# Side-chain replacements in a minibinder against a thioesterase domain-containing protein

The binder covered a patch of β-strands and adjoining loops on its target, a thioesterase domain-containing protein. The patch combined aliphatic side chains and a tyrosine with polar groups, including serine and threonine hydroxyls.

Target sequence: MDRKTLEVLSGKIQNDPYARFLGIELIEINKGYSKLRMPLKGCMQNFVGIAHGGAIFSLADHAFAAASNSHGTLAVALNMSITYISAPSEGSVLVAEAKEISLTPRTALYRIDVSTEDNKLIASCQGIVYRKKNSIPGID

Starting sequence of the 68-residue helical minibinder: EPDFSPEQRAHIRVLEQVAISALANDNAYQMKQLREFVESEPEENDAQLAALPTVKAAVAKYDARHGR

In silico complex, binder last:
């Protein structure tokens, strides 16, 4: 996959309407890798002031999608699991890194970690995709 | 029989968990995806993944339910 393909994919990732609604920002994307950030908004706290697990998962899921589709092949999620490790402080900025652990022509496994900018680990995820034969729309 | 790296063993374990969960929950969506994977006639490391007993069992259950 060439650099032009990554640029097109980068645009799709940055302009995802749900990611934009959440304030998710793309920091880096490479083959099998993504790094995203998301400032925690006040609306992402639950009624006791603890960061909402769904917001943390949404950031991790977007990083997983970016990394798994970074090869240009359409990748669909088979499973994703999340383990919540600690709660971020109010006003934190969260960073998700998705790293490709194992890649075959038809499946791939990812590790996704969500941390604060000062490297406090918030959540750890595993995600596995099925890689279809067709390309991501608009990359052909 | 081949020596798997720790990363490859993690891949095998997670795919087996998907197949086991699909069987336990009768998840036709995941079983169909596993069937598509097996039917792609994968080679190399994918052939080893497609040969896993759990994956084969999920595909067999899907085929039995859908008239194959």
């Amino acid at each position: 996959m060439d650099r032009k393909t990554l640029e097109v994919l980068s645009g799709k990732i940055q302009n995802d309407p749900y990611a934009r609604f959440l304030g998710i920002e793309l920091i880096e994307i490479n083959k099998g890798y993504s790094k995203l950030r998301m400032p925690l908004k006040g609306c992402m706290q639950n009624f006791v002031g603890i960061a909402h697990g769904g917001a943390i998962f949404s950031l991790a899921d977007h990083a997983f999608a970016a990394a798994s589709n970074s090869h240009g092949t359409l990748a669909v999620a088979l499973n994703m699991s999340i383990t919540y490790i600690s709660a971020p402080s109010e006003g934190s900025v969260l960073v998700a890194e998705a790293k490709e652990i194992s890649l075959t022509p038809r499946t791939a496994l990812y590790r996704i970690d969500v941390s604060t900018e000062d490297n406090k680990l918030i959540a750890s995820c595993q995600g596995i995709v099925y890689r279809k034969k067709n390309s991501i729309p608009g990359i052909d | 029989e081949p020596d798997f790296s720790p990363e490859q063993r993690a891949h095998i374990r997670v795919l087996e968990q998907v197949a086991i969960s699909a069987l336990a929950n009768d998840n036709a969506y995941q079983m169909k995806q596993l069937r598509e994977f097996v039917e792609s006639e994968p080679e190399e490391n994918d052939a080893q993944l497609a040969a896993l007993p759990t994956v084969k069992a999920a595909v067999a259950k899907y085929d039995a339910r859908h008239g194959r």

All structures and effects on binding were computed, and none was measured. Each variant carried replacements in the parent sequence, meaning the best binder found up to that point, and they were carried forward only where stated.

## Helix 1 and the strands around target Thr107

H11Y replaced binder His11, which hydrogen-bonded to target Ser102 and Thr107 and packed against both, along with Ala108 and Leu109. With this replacement, the complex was predicted to form less readily. No reliable binding geometry emerged, but tyrosine may have been too large to reproduce the histidine's hydrogen bonds.

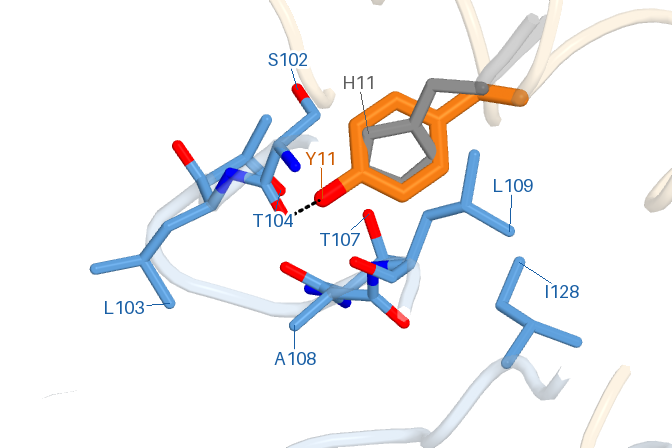
H11Y near target Ser102, Thr107 and Leu109, with the old side chain in gray, the new one in orange and target residues in blue. Throughout, dashed lines are the polar contacts of just the one model drawn; only those that persist from model to model count as bonds in the text.

A10E+H11N altered the same histidine together with binder Ala10, which grazed target Leu109. Predicted affinity decreased relative to the parent sequence. The variant could not be placed with confidence. Asparagine can form hydrogen bonds but offers less reach and packing surface than histidine, although its effect was not separated from that of A10E.

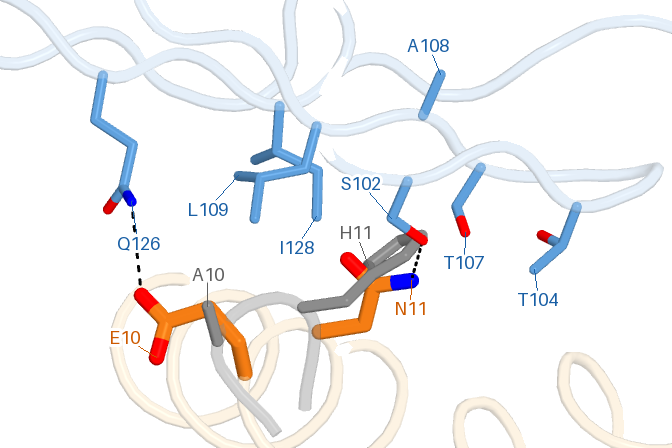
A10E+H11N with target residues including Ser102, Thr107, Leu109 and Gln126.

## Helix 2 and target Leu78

Q33F replaced binder Gln33, which rested against target Leu78. Carrying it, the binder was predicted to bind far better than the parent sequence, and this variant became the new parent. Phe33 kept the Leu78 contact and also reached target Val76 and Tyr130, while binder Asp46 stopped packing against target Thr104. The ring probably covered this largely nonpolar patch more fully than the polar amide had.

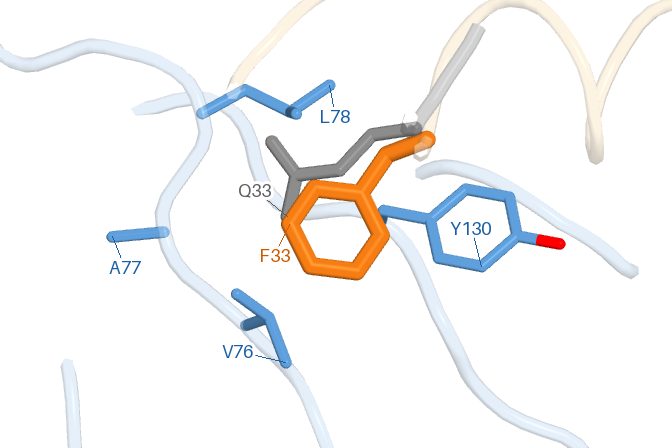
Q33F with target Val76, Ala77, Leu78 and Tyr130.

## The binder loop and the flanking helices

E41N+L49V changed binder Glu41, a loop residue with no persistent target contact, and Leu49 in helix 3, which lay against target Thr104. The complex was predicted to form far less readily. Neither new residue held a contact, although binder His11 gained one with target Leu103. The shorter valine may have failed to reach Thr104, but the loop replacement could also have contributed.

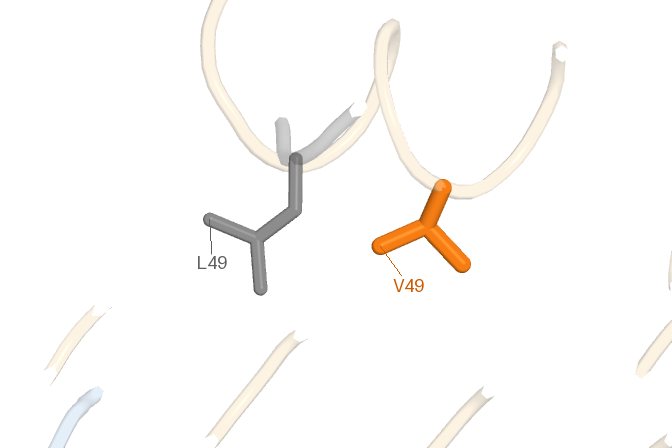
L49V, with the parent binder superimposed on the variant's pose and no target residue near enough to draw.

E7F+E44Y replaced binder Glu7, which packed against target Ile101, and Glu44, a loop residue without a regular partner on the target. Modelled affinity decreased sharply. Phe7 still met Ile101 and Tyr44 remained unengaged, so the contacts did not explain the loss.

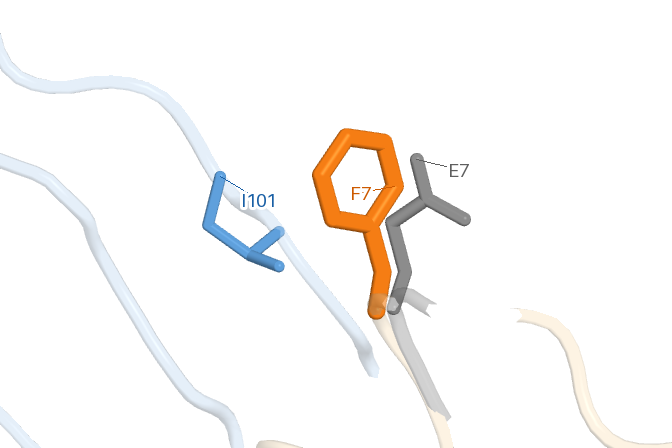
E7F beside target Ile101.

## Helix 1 at target Ile101 and Ser102

H11L placed an aliphatic side chain where binder His11 had hydrogen-bonded to target Ser102 and Thr107. This variant was expected to bind worse than the parent sequence. Leu11 packed against target Ser102, Thr107, Leu109 and Ile128 but formed neither hydrogen bond. Together with the tyrosine and asparagine variants, this suggested that the site favored histidine's particular combination of shape and polarity.

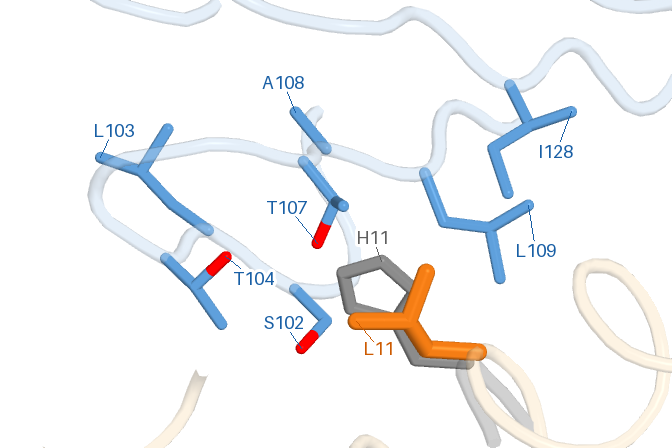
H11L with target residues including Ser102, Thr107, Leu109 and Ile128.

E7Y changed only binder Glu7, next to target Ile101. The complex was predicted to form less readily. Tyr7 retained that contact, while binder Phe37 lost its packing against target Thr107. Like phenylalanine, tyrosine found no additional partner here, perhaps because this position was exposed enough to suit a charged residue.

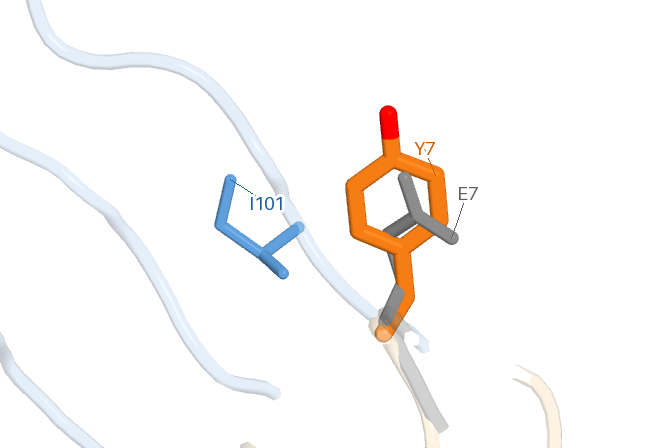
E7Y beside target Ile101.

## Helix 2 across target Val76 and Tyr130

F33G+E41I removed the binder ring that spanned target Val76, Leu78 and Tyr130, and also replaced the unengaged binder Glu41. Computed affinity fell far below that of the parent sequence. No dependable pose was obtained. Glycine would be expected both to vacate the patch and to destabilize the helix, although it was not tested alone.

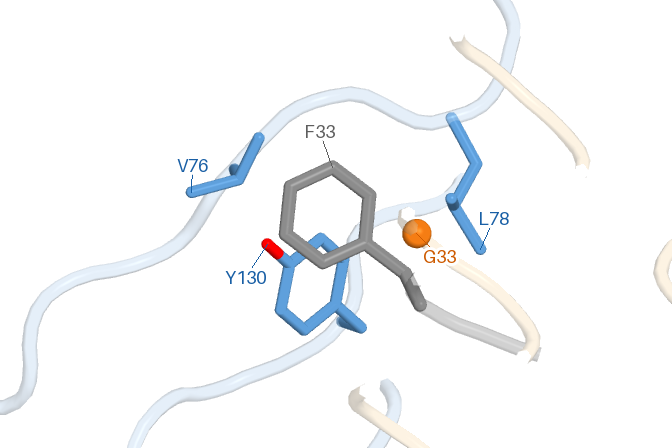
F33G with target Val76, Leu78 and Tyr130.

Y29V+E36Y replaced binder Tyr29, which brushed target Val76 and Ala77, and binder Glu36, which packed against and hydrogen-bonded to target Tyr130. Carrying both, the binder was predicted to bind far worse. Val29 made no lasting contact, Tyr36 kept the packing without the hydrogen bond, and binder Val18 gained a contact with target Leu78. Either replacement could have caused the decline.

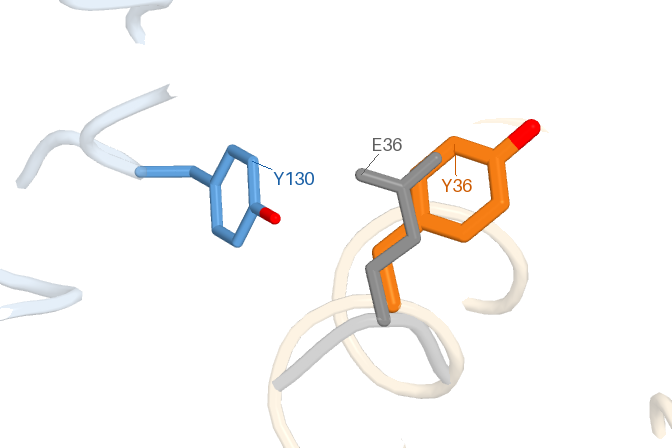
E36Y beside target Tyr130.

## The margins of the interface

V18G+A47V altered two lightly engaged binder residues, Val18 near target Asn79 and Ile128, and Ala47 near target Thr104. The complex was predicted to form far less readily, and its geometry was uncertain. Such marginal contacts hardly accounted for the effect. Weakened helices were a possible cause, since each new residue has a lower helix propensity than the one it replaced.

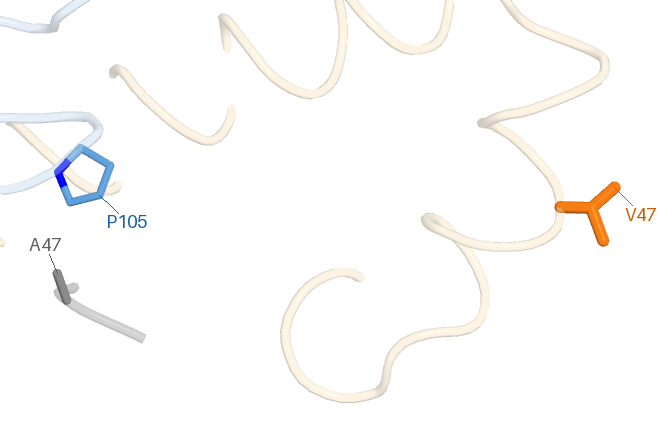
A47V near target Pro105, with the variant superimposed on the parent's pose.

E44H replaced binder Glu44, which had no stable contact with the target. Predicted affinity decreased greatly. His44 made no stable contact either, leaving no direct explanation. Both variants that removed Glu44 fared much worse, which may reflect a role for its charge or for the conformation of the loop.

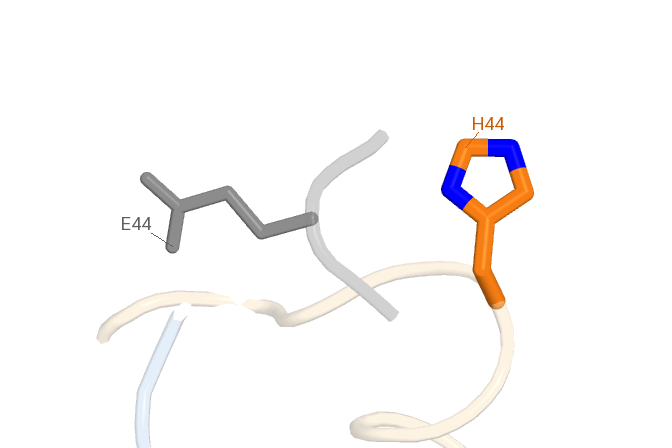
E44H, with the parent binder overlaid on the variant's pose and no target residue close enough to show.

## The surface around target Thr107 and Leu109

L15H+Q48L changed binder Leu15, which lay against target Thr107 and Ile128, and binder Gln48, which skimmed target Thr104, Pro105 and Arg106. The variant was expected to bind worse than the parent sequence. His15 kept both contacts, and Leu48 packed against Thr104. A polar ring beside Ile128 may have been unfavorable, as may the loss of the glutamine amide near polar target groups.

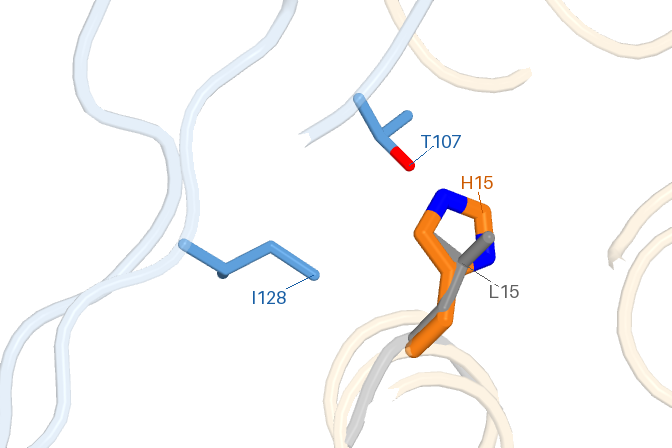
L15H with target Thr107 and Ile128.

A10E+F37L replaced binder Ala10, in slight contact with target Leu109, and binder Phe37, which packed against target Arg106, Thr107 and Tyr130. The complex was predicted to form more readily, and both replacements joined Q33F in the parent sequence. Glu10 packed against Leu109 and hydrogen-bonded to target Gln126, while Leu37 kept the partners of the phenylalanine. Binder Asp46 regained target Thr104, and binder Gln48 gained target Thr107.

The new hydrogen bond, a closer fit around the smaller leucine, or both may have helped, as neither replacement was tested alone. The earlier decline with A10E+H11N now seemed more likely to reflect the loss of binder His11.

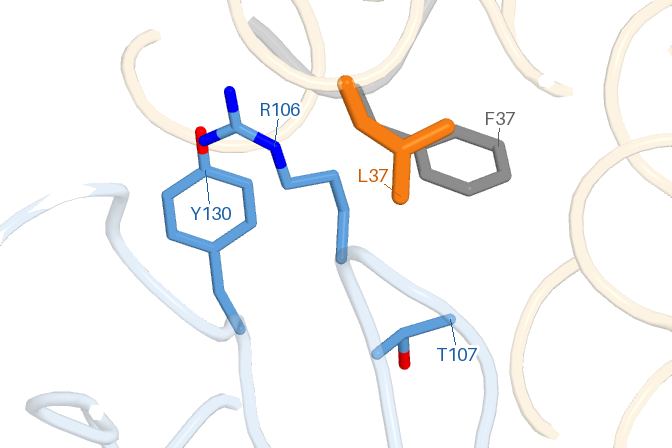
F37L with target Arg106, Thr107 and Tyr130.

## Helix 2 on either side of binder Phe33

Y29F removed the hydroxyl from binder Tyr29, which lightly touched target Val76 and Ala77. Predicted affinity was essentially maintained, and the parent sequence was kept. Phe29 packed against Val76, and the like charges of binder Lys32 and target Lys132 were no longer close. The hydroxyl appeared dispensable.

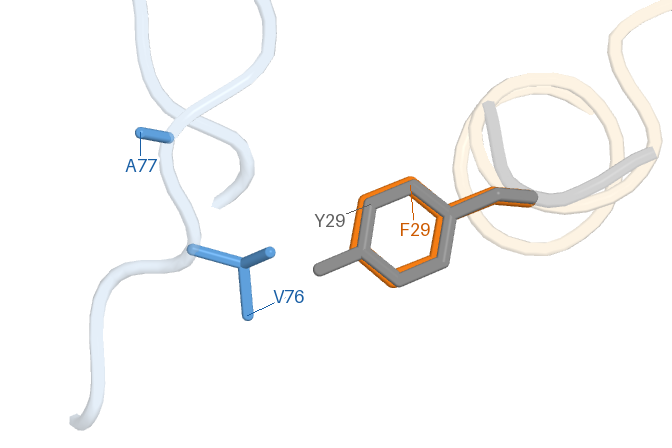
Y29F with target Val76 and Ala77.

E36F replaced binder Glu36, which both packed against target Tyr130 and hydrogen-bonded to it. Carrying this replacement, the binder was predicted to bind much like the parent sequence. Phe36 kept only the packing, and binder Lys32 again lay away from target Lys132. Ring contact or reduced repulsion may have offset the missing hydrogen bond.

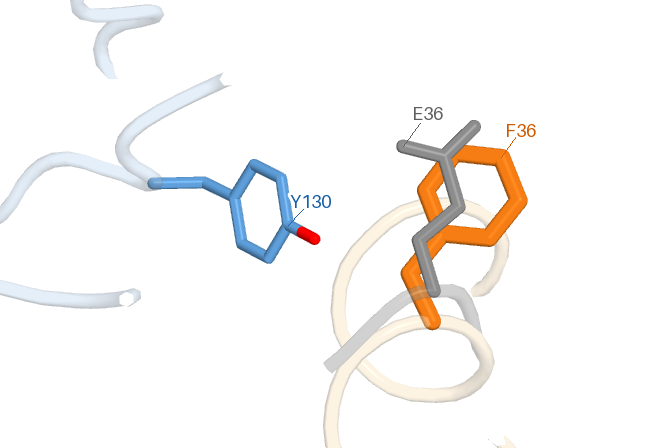
E36F beside target Tyr130.

E36W put a larger ring in place of the same glutamate next to target Tyr130. The complex was predicted to form about as readily as before. Trp36 packed against Tyr130 without a hydrogen bond, and the two lysines were again apart. This tolerance of aromatic residues pointed to Y29V as the likelier liability in Y29V+E36Y, although that variant had a different parent.

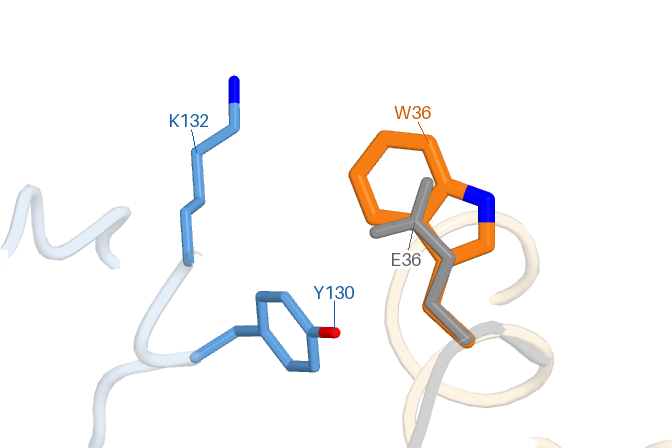
E36W with target Tyr130 and Lys132.

## The strand bearing target Ile128 and Tyr130

L15S shortened binder Leu15, which packed against target Ile128. Computed affinity decreased steeply relative to the parent sequence. Ser15 only grazed target Thr107 and Ile128, binder Glu36 lost its hydrogen bond to target Tyr130, and binder Leu37 lost its packing against Thr107. Binder His11 and Val14 gained contacts with target Thr104 and Gln126, respectively, binder Tyr29 hydrogen-bonded to the backbone of target Ala77, and the lysine pair separated. These gains apparently could not make up for the leucine's nonpolar packing.

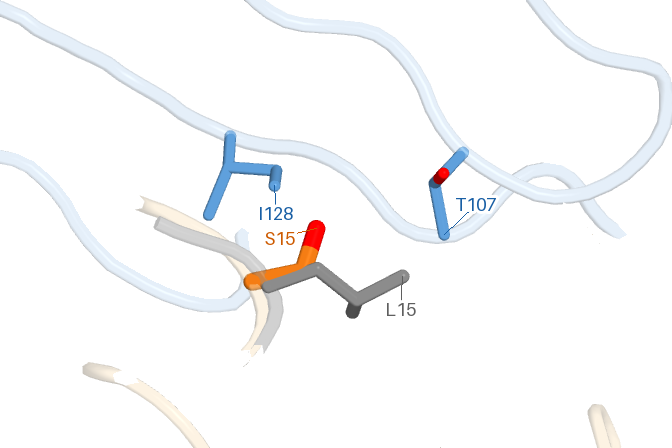
L15S with target Thr107 and Ile128.

F33I+Q48F replaced binder Phe33, which covered target Val76, Leu78 and Tyr130, together with binder Gln48. In this parent, Gln48 hydrogen-bonded to target Thr104 and the Arg106 backbone and packed against both residues and Thr107. The variant was predicted to bind far worse. Ile33 no longer reached Val76, and Phe48 made only glancing contact with the two threonines. Binder Val18 gained target Asn79, and the lysines moved apart. Reduced nonpolar coverage and the lost hydrogen bonds were both plausible causes.

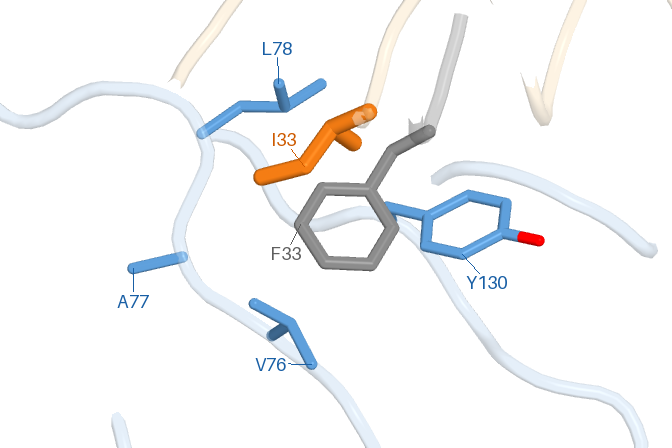
F33I with target Val76, Ala77, Leu78 and Tyr130.

E36D shortened binder Glu36, the hydrogen-bond and packing partner of target Tyr130, while keeping its charge. The complex was predicted to form less readily. Asp36 scarcely reached Tyr130, and binder Leu37 also lost contact with that ring, although the lysine pair separated. Given the tolerated aromatic residues, reach seemed to matter more than charge at this position.

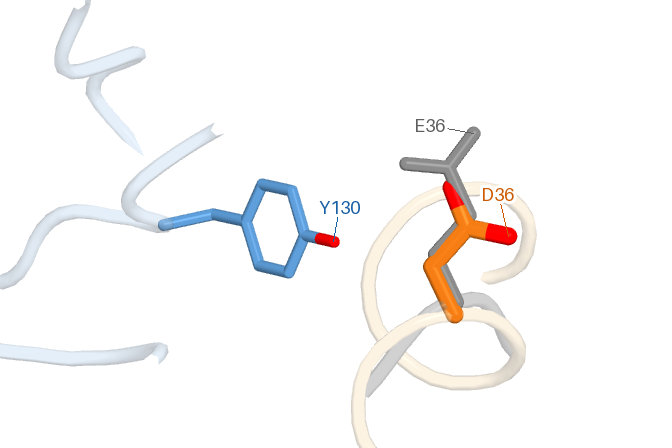
E36D beside target Tyr130.

## The interface as a whole

The best design overall carried A10E+Q33F+F37L. It was predicted to bind far better than the starting design, and its interface was modelled with confidence.

Final sequence: EPDFSPEQREHIRVLEQVAISALANDNAYQMKFLRELVESEPEENDAQLAALPTVKAAVAKYDARHGR

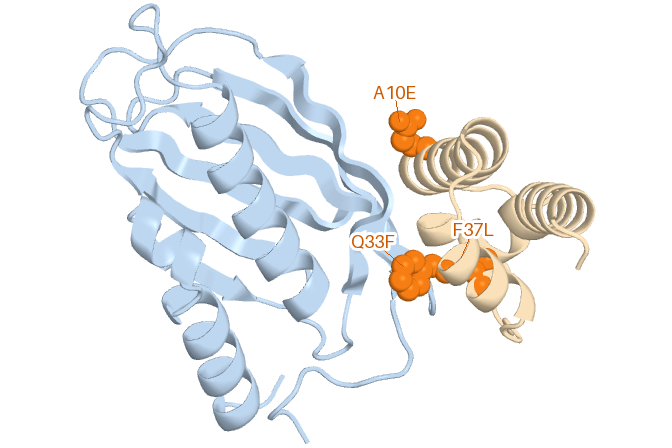
The final complex, with the target in pale blue, the binder in pale orange and the side chains that differ from the start as orange spheres.

The predictions favored a binder that covered the target's nonpolar strand residues. The clearest gain came from phenylalanine at binder position 33, across target Val76, Leu78 and Tyr130. Leucine was preferred at binder position 15, where it shared target Ile128 with binder Val14. Binder position 36 needed enough length to pack against Tyr130, which glutamate, phenylalanine and tryptophan all supplied, and position 29 accepted tyrosine or phenylalanine.

Among polar contacts, the predictions favored binder His11, hydrogen-bonded to target Ser102 and Thr107. Binder Glu10, reaching target Gln126, was favored jointly with binder Leu37. The case for keeping binder Gln48 beside target Thor104 and Arg106 likewise rested on paired replacements.

The predictions argued against shortening binder residues 15 or 36, replacing His11, placing an aromatic ring at position 7, or giving up Glu44 despite its lack of steady contact. Glycine in the interface helices also appeared unfavorable, though it was tested only alongside other replacements.